User: An arginine on a helix of the target, a cyanobacterial relaxase/mobilization nuclease family protein, forms a salt bridge with my starting nanobody. What else holds them together?

Target: MIGKIKKGKSFAGLTKYILEKEEAELLCTNLAGETPQDFYRQLAATCQLNPRVESPVSHISLSFAPGERPYQQQLQEIVEGTLLGMGFDNCLYFAATHNDRNHFHLHIAASRINIDGECVSDW

Nanobody: QVQLQESGGGLVQAGGSLRLSCAAAGRKLSNFLIGWFRQAPGKEREFVGTMYLGRGFRYYADSVKGRFIISRDNAKNTVYLQMNSLKPEDTAVYYCAANDISPVRVYKFDYWGQGTQVTVSS

Structure prediction before any mutation:
Amino acid sequence: MIGKIKKGKSFAGLTKYILEKEEAELLCTNLAGETPQDFYRQLAATCQLNPRVESPVSHISLSFAPGERPYQQQLQEIVEGTLLGMGFDNCLYFAATHNDRNHFHLHIAASRINIDGECVSDW
Amino acid sequence: QVQLQESGGGLVQAGGSLRLSCAAAGRKLSNFLIGWFRQAPGKEREFVGTMYLGRGFRYYADSVKGRFIISRDNAKNTVYLQMNSLKPEDTAVYYCAANDISPVRVYKFDYWGQGTQVTVSS
């Protein structure tokens, strides 16, 4: 399992990248609604709480070894542990899986601005 | 544990207003994401709006934006849905739900009310 973490500026761009792929499956989220549009609009709305944050988007991606496919409950635990370990325990997010060719990927899109308007520190 | 109870539903004429209440018991709702949902007969449950109780930030579905307002009364541990300019298509059972975002709970809405019926006649 290899992890990458990137900051960004577009919740819509990231959400479309993660969820509009044919192989994408939503895993878990604390967002309301059903559609990618509902998700990225809620994430983007967190910017109102702290407009000074220039790169509010966090994209965490985890790549698994060929043939490695954790069960859904294990994946949810990985998402929780990753978000907690990075200080995102009060932040809005969604997580989805991609089953791309020979590799399984877990993608987390999170706002670095928590519901109190505080920005998660750089990692 | 949080227990949620909706109230304030009823019959109202199109163009009218109604205020729903979602009273919480068991825990204070601080650092909760509160969601309102509705389900019309024969349809899937749909998102109406949400409020981030830490800062009072709100987000609404397009179908209700500008007509519905979520608010709170921390002293009563209660969240409200003010529904204005009601249309027959707003007829549904309305549910409130809560998501404890802090400390480590990152799954979607764990706590749901039983629902309250809203009927908008033409």
């Amino acid at each position: 399992m290899i992890g990458k973490i990137k900051k960004g500026k577009s919740f819509a761009g990231l959400t479309k990248y993660i969820l509009e792929k044919e192989e994408a499956e939503l895993l878990c989220t604390n967002l309301a609604g059903e559609t990618p549009q509902d998700f990225y609009r809620q994430l983007a709305a967190t910017c109102q709480l702290n407009p000074r944050v220039e790169s509010p988007v966090s994209h965490i991606s985890l790549s698994f070894a060929p043939g490695e496919r954790p069960y859904q409950q294990q994946l949810q635990e990985i998402v929780e542990g990753t978000l907690l370990g990075m200080g995102f325990d009060n932040c809005l997010y969604f997580a989805a899986t991609h089953n791309d060719r020979n590799h399984f990927h877990l993608h987390i899109a999170a706002s670095r601005i928590n519901i109190d308007g505080e920005c998660v520190s750089d990692w | 544990q949080v227990q949620l109870q909706e109230s304030g539903g009823g019959l109202v004429q199109a163009g009218g207003s109604l205020r729903l209440s979602c009273a919480a018991a068991g825990r204070k709702l601080s650092n909760f994401l509160i969601g309102w949902f509705r389900q019309a007969p024969g349809k899937e449950r749909e998102f109406v709006g949400t409020m981030y109780l830490g800062r009072g930030f709100r987000y609404y579905a397009d179908s209700v934006k500008g007509r519905f307002i979520i608010s709170r009364d921390n002293a009563k541990n209660t969240v409200y849905l003010q529904m204005n300019s009601l249309k027959p298509e707003d007829t549904a059972v309305y549910y409130c739900a809560a998501n404890d975002i802090s400390p480590v709970r990152v799954y979607k809405f764990d706590y749901w009310g039983q629902g309250t019926q809203v009927t908008v006649s033409s």

Model: That arginine, R41, pairs with binder D62, numbering sequentially rather than by an antibody scheme. In CDR2, Y59 lies against it, F57 covers target A45 and L49, and Y52 and R55 meet target I115 and D116. CDR3 reaches target T29, N30, A32, E80, L84, L92 and I115. Every structure and binding effect here is a computed judgement from a prediction model, not a measurement.

User: What does N31→D/N99→Y/Y107→D do to the nanobody?

Model: The mutant underperforms in silico. In CDR3, Y99 rests on target A32 but gives up asparagine's hydrogen bond to the N30 backbone, and D107 loses a faint touch on target T29. Position 31 makes no lasting contact either way. The lost bond may matter, though the mutations cannot be separated.

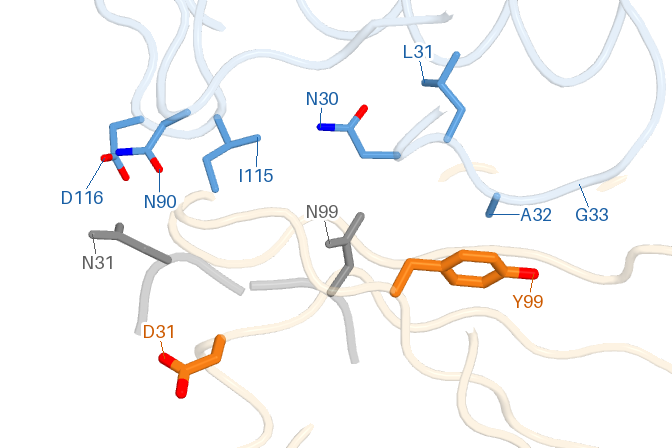
N99→Y and N31→D near target N30 and A32, with old side chains gray, new ones orange and target residues blue. Throughout, dashed lines are the polar contacts of just the one model drawn; only those that persist from model to model count as bonds in the text.

User: And I101→Y?

Model: It is predicted to impair binding. Isoleucine sits against target L92 and I115, whereas tyrosine hydrogen-bonds to N30. The pose moves, adding contacts with target A32, T46 and I115, but binder N99 loses its hold on N30. The larger ring may displace it.

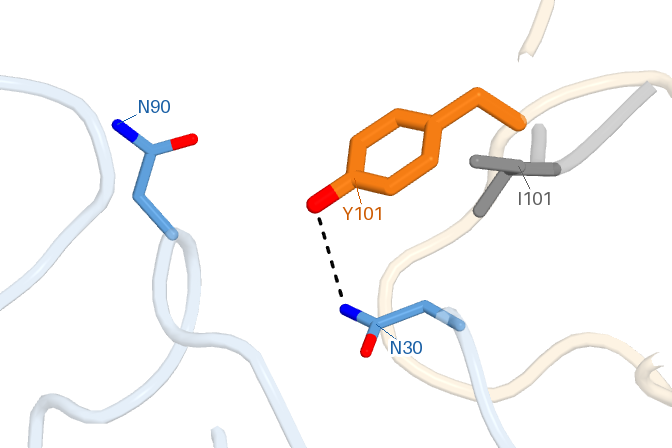
I101→Y by target N30 and N90, with the old binder overlaid on the new pose.

User: What about I101→L?

Model: The model sees little difference. Leucine keeps target I115 and trades L92 for N30, while binder N99 loses some contact with N30. The exchange seems even, and the parent sequence stays.

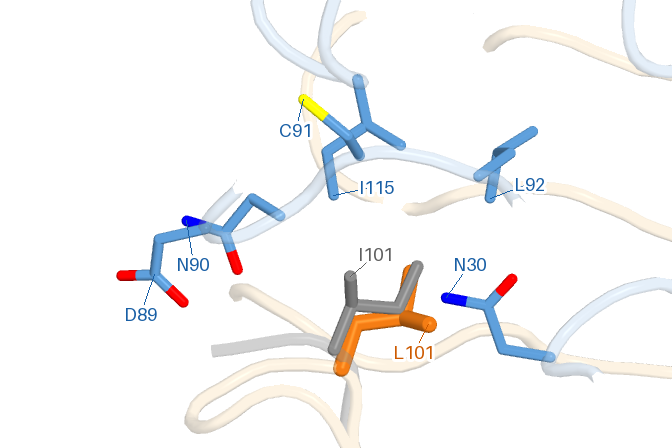
I101→L among target N30, L92 and I115.

User: How does F57→Y/N99→K/V104→R fare?

Model: It is more likely to bind, by the model, and becomes the parent sequence. Y57 keeps target A45 and L49, and its added hydroxyl bonds to the A45 backbone. K99 bonds to the backbone of target T29 and L31 instead of N30. R104 leaves target L84 and only grazes E80.

The pose shifts too: binder L33 and T50 reach target A32, F37 reaches E34, and I101 leaves I115. The new hydrogen bonds plausibly help, but no mutation can be credited alone.

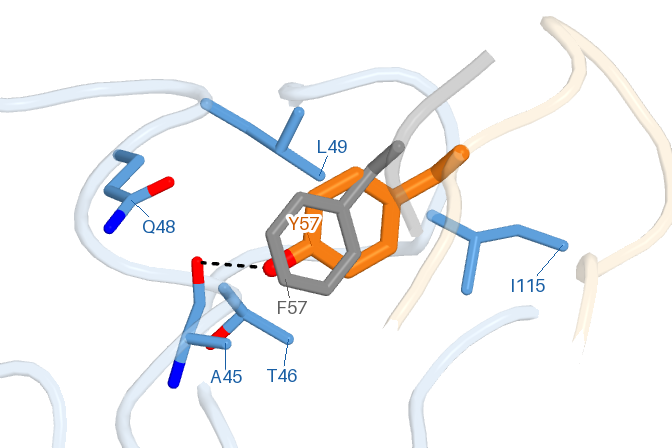
F57→Y beside target A45, L49 and I115.

User: And I101→L on this background?

Model: Here it outperforms in silico and is carried forward. Neither side chain holds a steady target contact in this comparison, so contacts do not explain the gain.

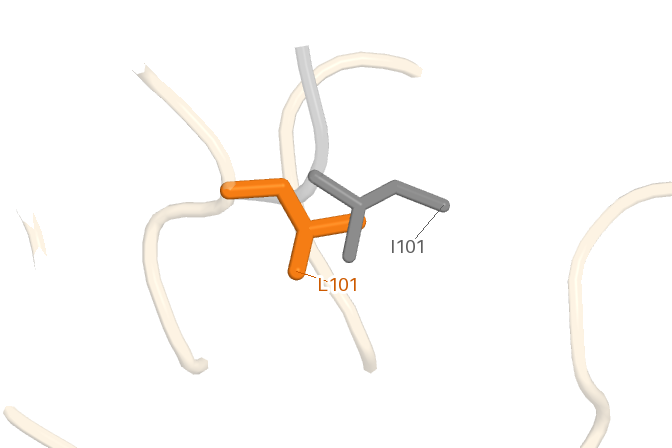
I101→L, with no target residue close enough to draw.

User: What comes of F109→M?

Model: Predicted binding improves, so M109 joins the parent sequence. Both side chains lie on target A32, and binder Y107 loses target L27. Flexible methionine may fit the small alanine more comfortably than a rigid ring.

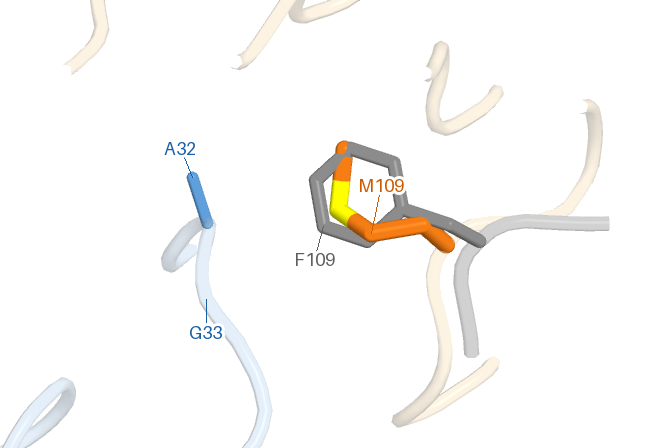
F109→M next to target A32 and G33.

User: And R105→L, also in CDR3?

Model: Binding is predicted to stay about level, and arginine remains. Leucine loses the salt bridge to target E80 and side-chain contact with C28 and Q76, keeping the backbone hydrogen bond to Q76. That salt bridge appears dispensable.

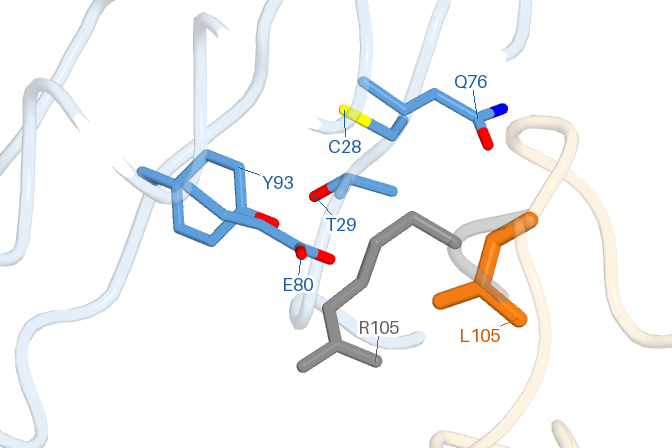
R105→L near target C28, Q76 and E80.

User: What about Y107→M?

Model: It makes no real difference in silico and is not kept. Either side chain leans on target L26, suggesting that this strand needs no aromatic partner.

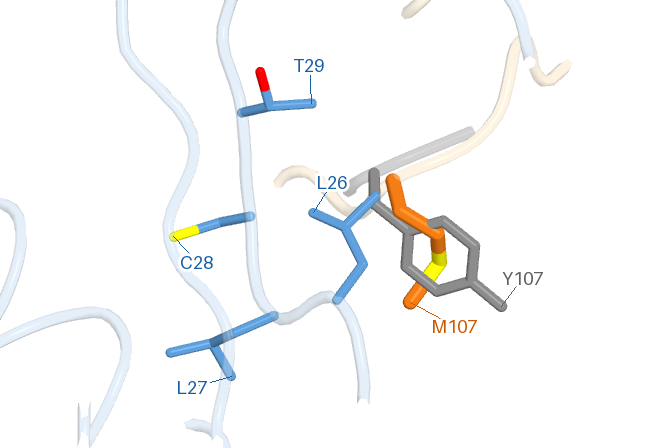
Y107→M along target L26 to T29.

User: What happens with G56→D in CDR2?

Model: The mutant is about as likely to bind, by the model, so glycine stays. Neither residue settles against the target, although neighbouring R55 gains contact with target I115.

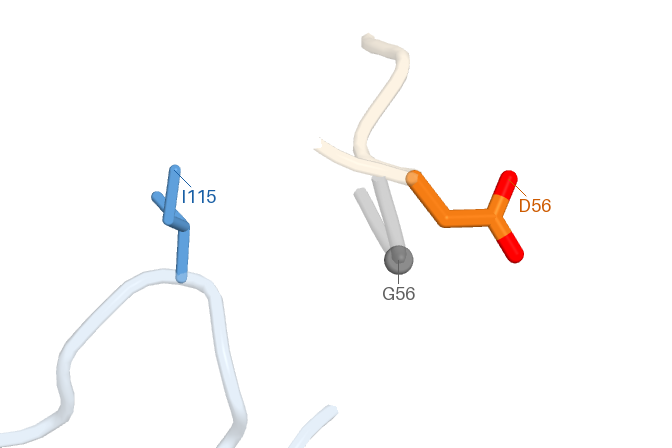
G56→D near target I115.

User: And Y52→E?

Model: This one underperforms in silico. In the parent sequence, Y52 hydrogen-bonds to target Q42 and lies against Q42 and L92. Glutamate reaches only I115, and binder Y59 loses target A45. Glutamate probably cannot replace the ring's reach and nonpolar surface.

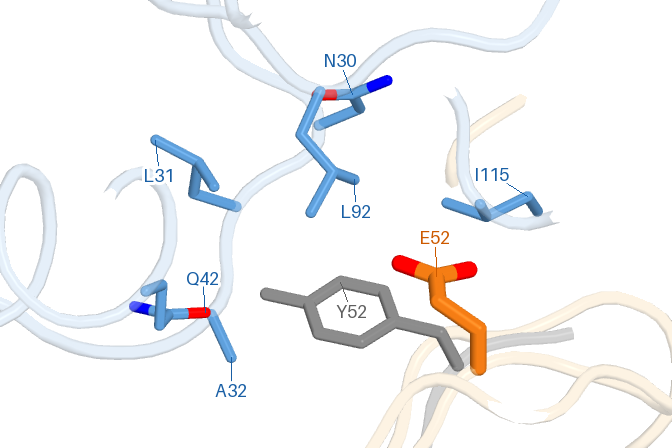
Y52→E among target Q42, L92 and I115.

User: How about Y52→N/G56→V/Y59→W?

Model: It is predicted to impair binding severely. N52 loses target Q42 and just brushes L92. W59 keeps target R41 and Q42 but not A45. V56 skims target I115, which R55 also reaches. Losing Y52 is a likely contributor, though the other mutations may add to the cost.

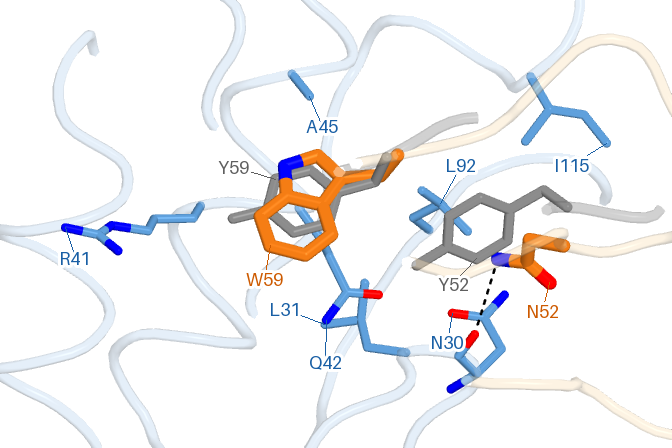
Y59→W and Y52→N around target R41, Q42, A45 and L92.

User: What does L33→M/Y59→L/P103→S give?

Model: A mutant far less likely to bind, by the model. In CDR1, M33 keeps target A32 but loses L31. L59 slides from target R41 and Q42 toward T46 and L49, while position 103 stays out of contact.

The framework's contacts change as well: binder E46 gains a salt bridge with target R41, but R45 loses its bridge to E34, F47 leaves A32, and F37 trades E34 for A32 and D38. The disruption is broad, with no single identifiable cause.

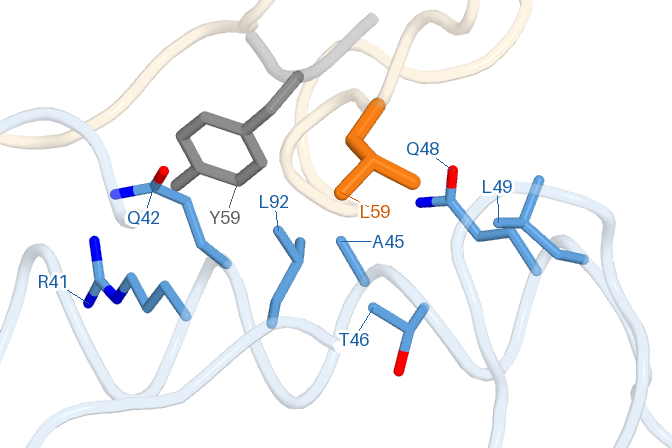
Y59→L along the target helix from R41 to L49.

User: And G56→R/Y57→P/Y59→R?

Model: It underperforms badly in silico, and the model cannot place it reliably, so its contacts are unknown. It removes Y57, which meets target L49 and I115, and Y59, which covers R41, Q42 and A45. Proline might distort CDR2, and arginine might repel target R41.

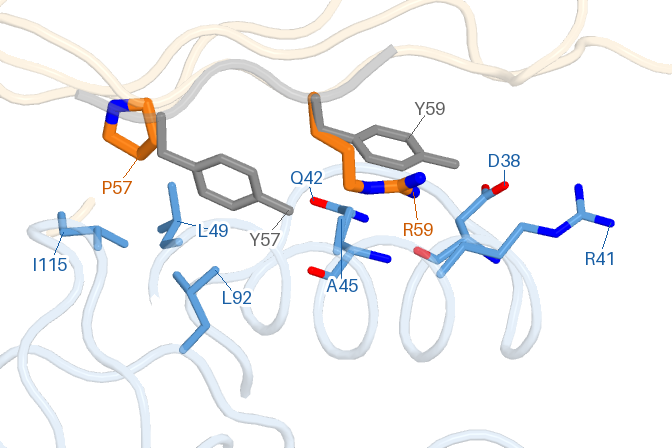
Y59→R and Y57→P overlaid on the parent's pose, near target R41, A45 and L49.

User: What about L33→G/Y107→F?

Model: Predicted binding falls sharply. Glycine gives up leucine's contact with target L31 and A32, and F107 moves from target L26 to E34 and F39. Binder Y59 also loses A45, and L101 loses N30. Since position 107 tolerates methionine, the missing leucine is the likelier cause, though it is not isolated.

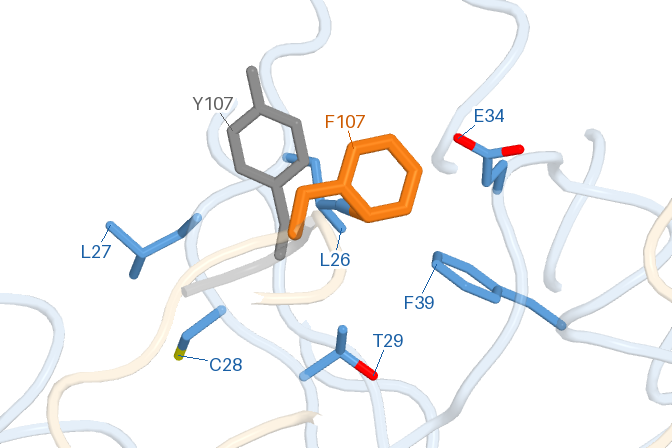
Y107→F with target L26, E34 and F39.

User: And Y52→L?

Model: By the model, it is much less likely to bind. Leucine touches target L92 and I115 but loses Q42 and its hydrogen bond, and binder Y59 again leaves A45. Nonpolar contact alone seems insufficient, as every replacement tried here loses Q42 and fares worse.

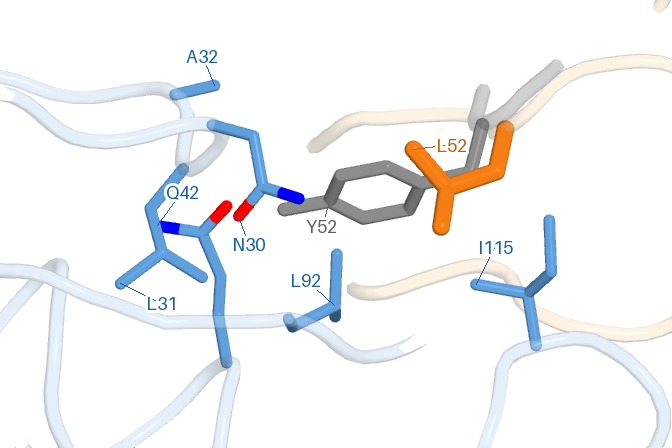
Y52→L beside target Q42, L92 and I115.

User: How does V106→G/Y107→P fare?

Model: It outperforms in silico and is kept. Valine only grazes target C28 and T29, whereas G106 and R105 now form main-chain hydrogen bonds with T29. P107 covers target L27 as well as L26. K99 rests against T29 but loses its bond to L31. Glycine's freedom and proline's rigidity may together shape CDR3 to this strand.

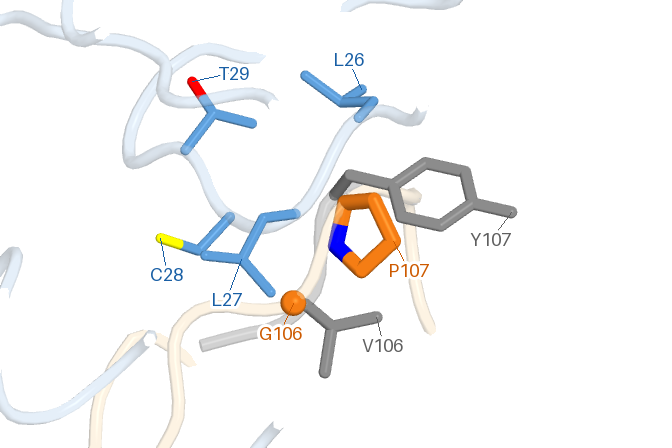
Y107→P and V106→G against target L26 to T29.

User: Which design is best overall, and what does the target want?

Model: That last mutant, which carries F57→Y/N99→K/I101→L/V104→R/V106→G/Y107→P/F109→M. It has a confident predicted interface and far outperforms the start in silico.

Final sequence: QVQLQESGGGLVQAGGSLRLSCAAAGRKLSNFLIGWFRQAPGKEREFVGTMYLGRGYRYYADSVKGRFIISRDNAKNTVYLQMNSLKPEDTAVYYCAAKDLSPRRGPKMDYWGQGTQVTVSS

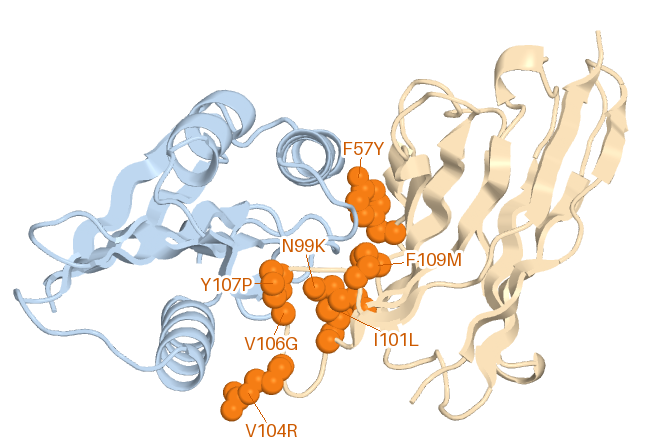
The final complex, with the target pale blue, the binder pale orange and changed side chains as orange spheres.

The predictions favor CDR2 tyrosines along the target helix: Y52 bonding to Q42 beside L92, Y57 bonding to the A45 backbone, and Y59 covering R41 to A45. Only Y52 is tested alone.

Around target A32, they favor nonpolar L33 and M109, supported by T50 and framework F47. Acidic target E34 and D116 pair with binder R45 and R55. At the L26 to T29 strand, the preferred CDR3 has G106 and P107, backbone hydrogen bonds to T29, and K99 and L101 alongside T29 and N30.

Position 56 tolerates aspartate and 105 leucine, without predicted gain. The predictions argue against replacing Y52, against tyrosine at 101 in the starting pose and, less certainly, against mutating L33 or Y59 or putting proline at 57.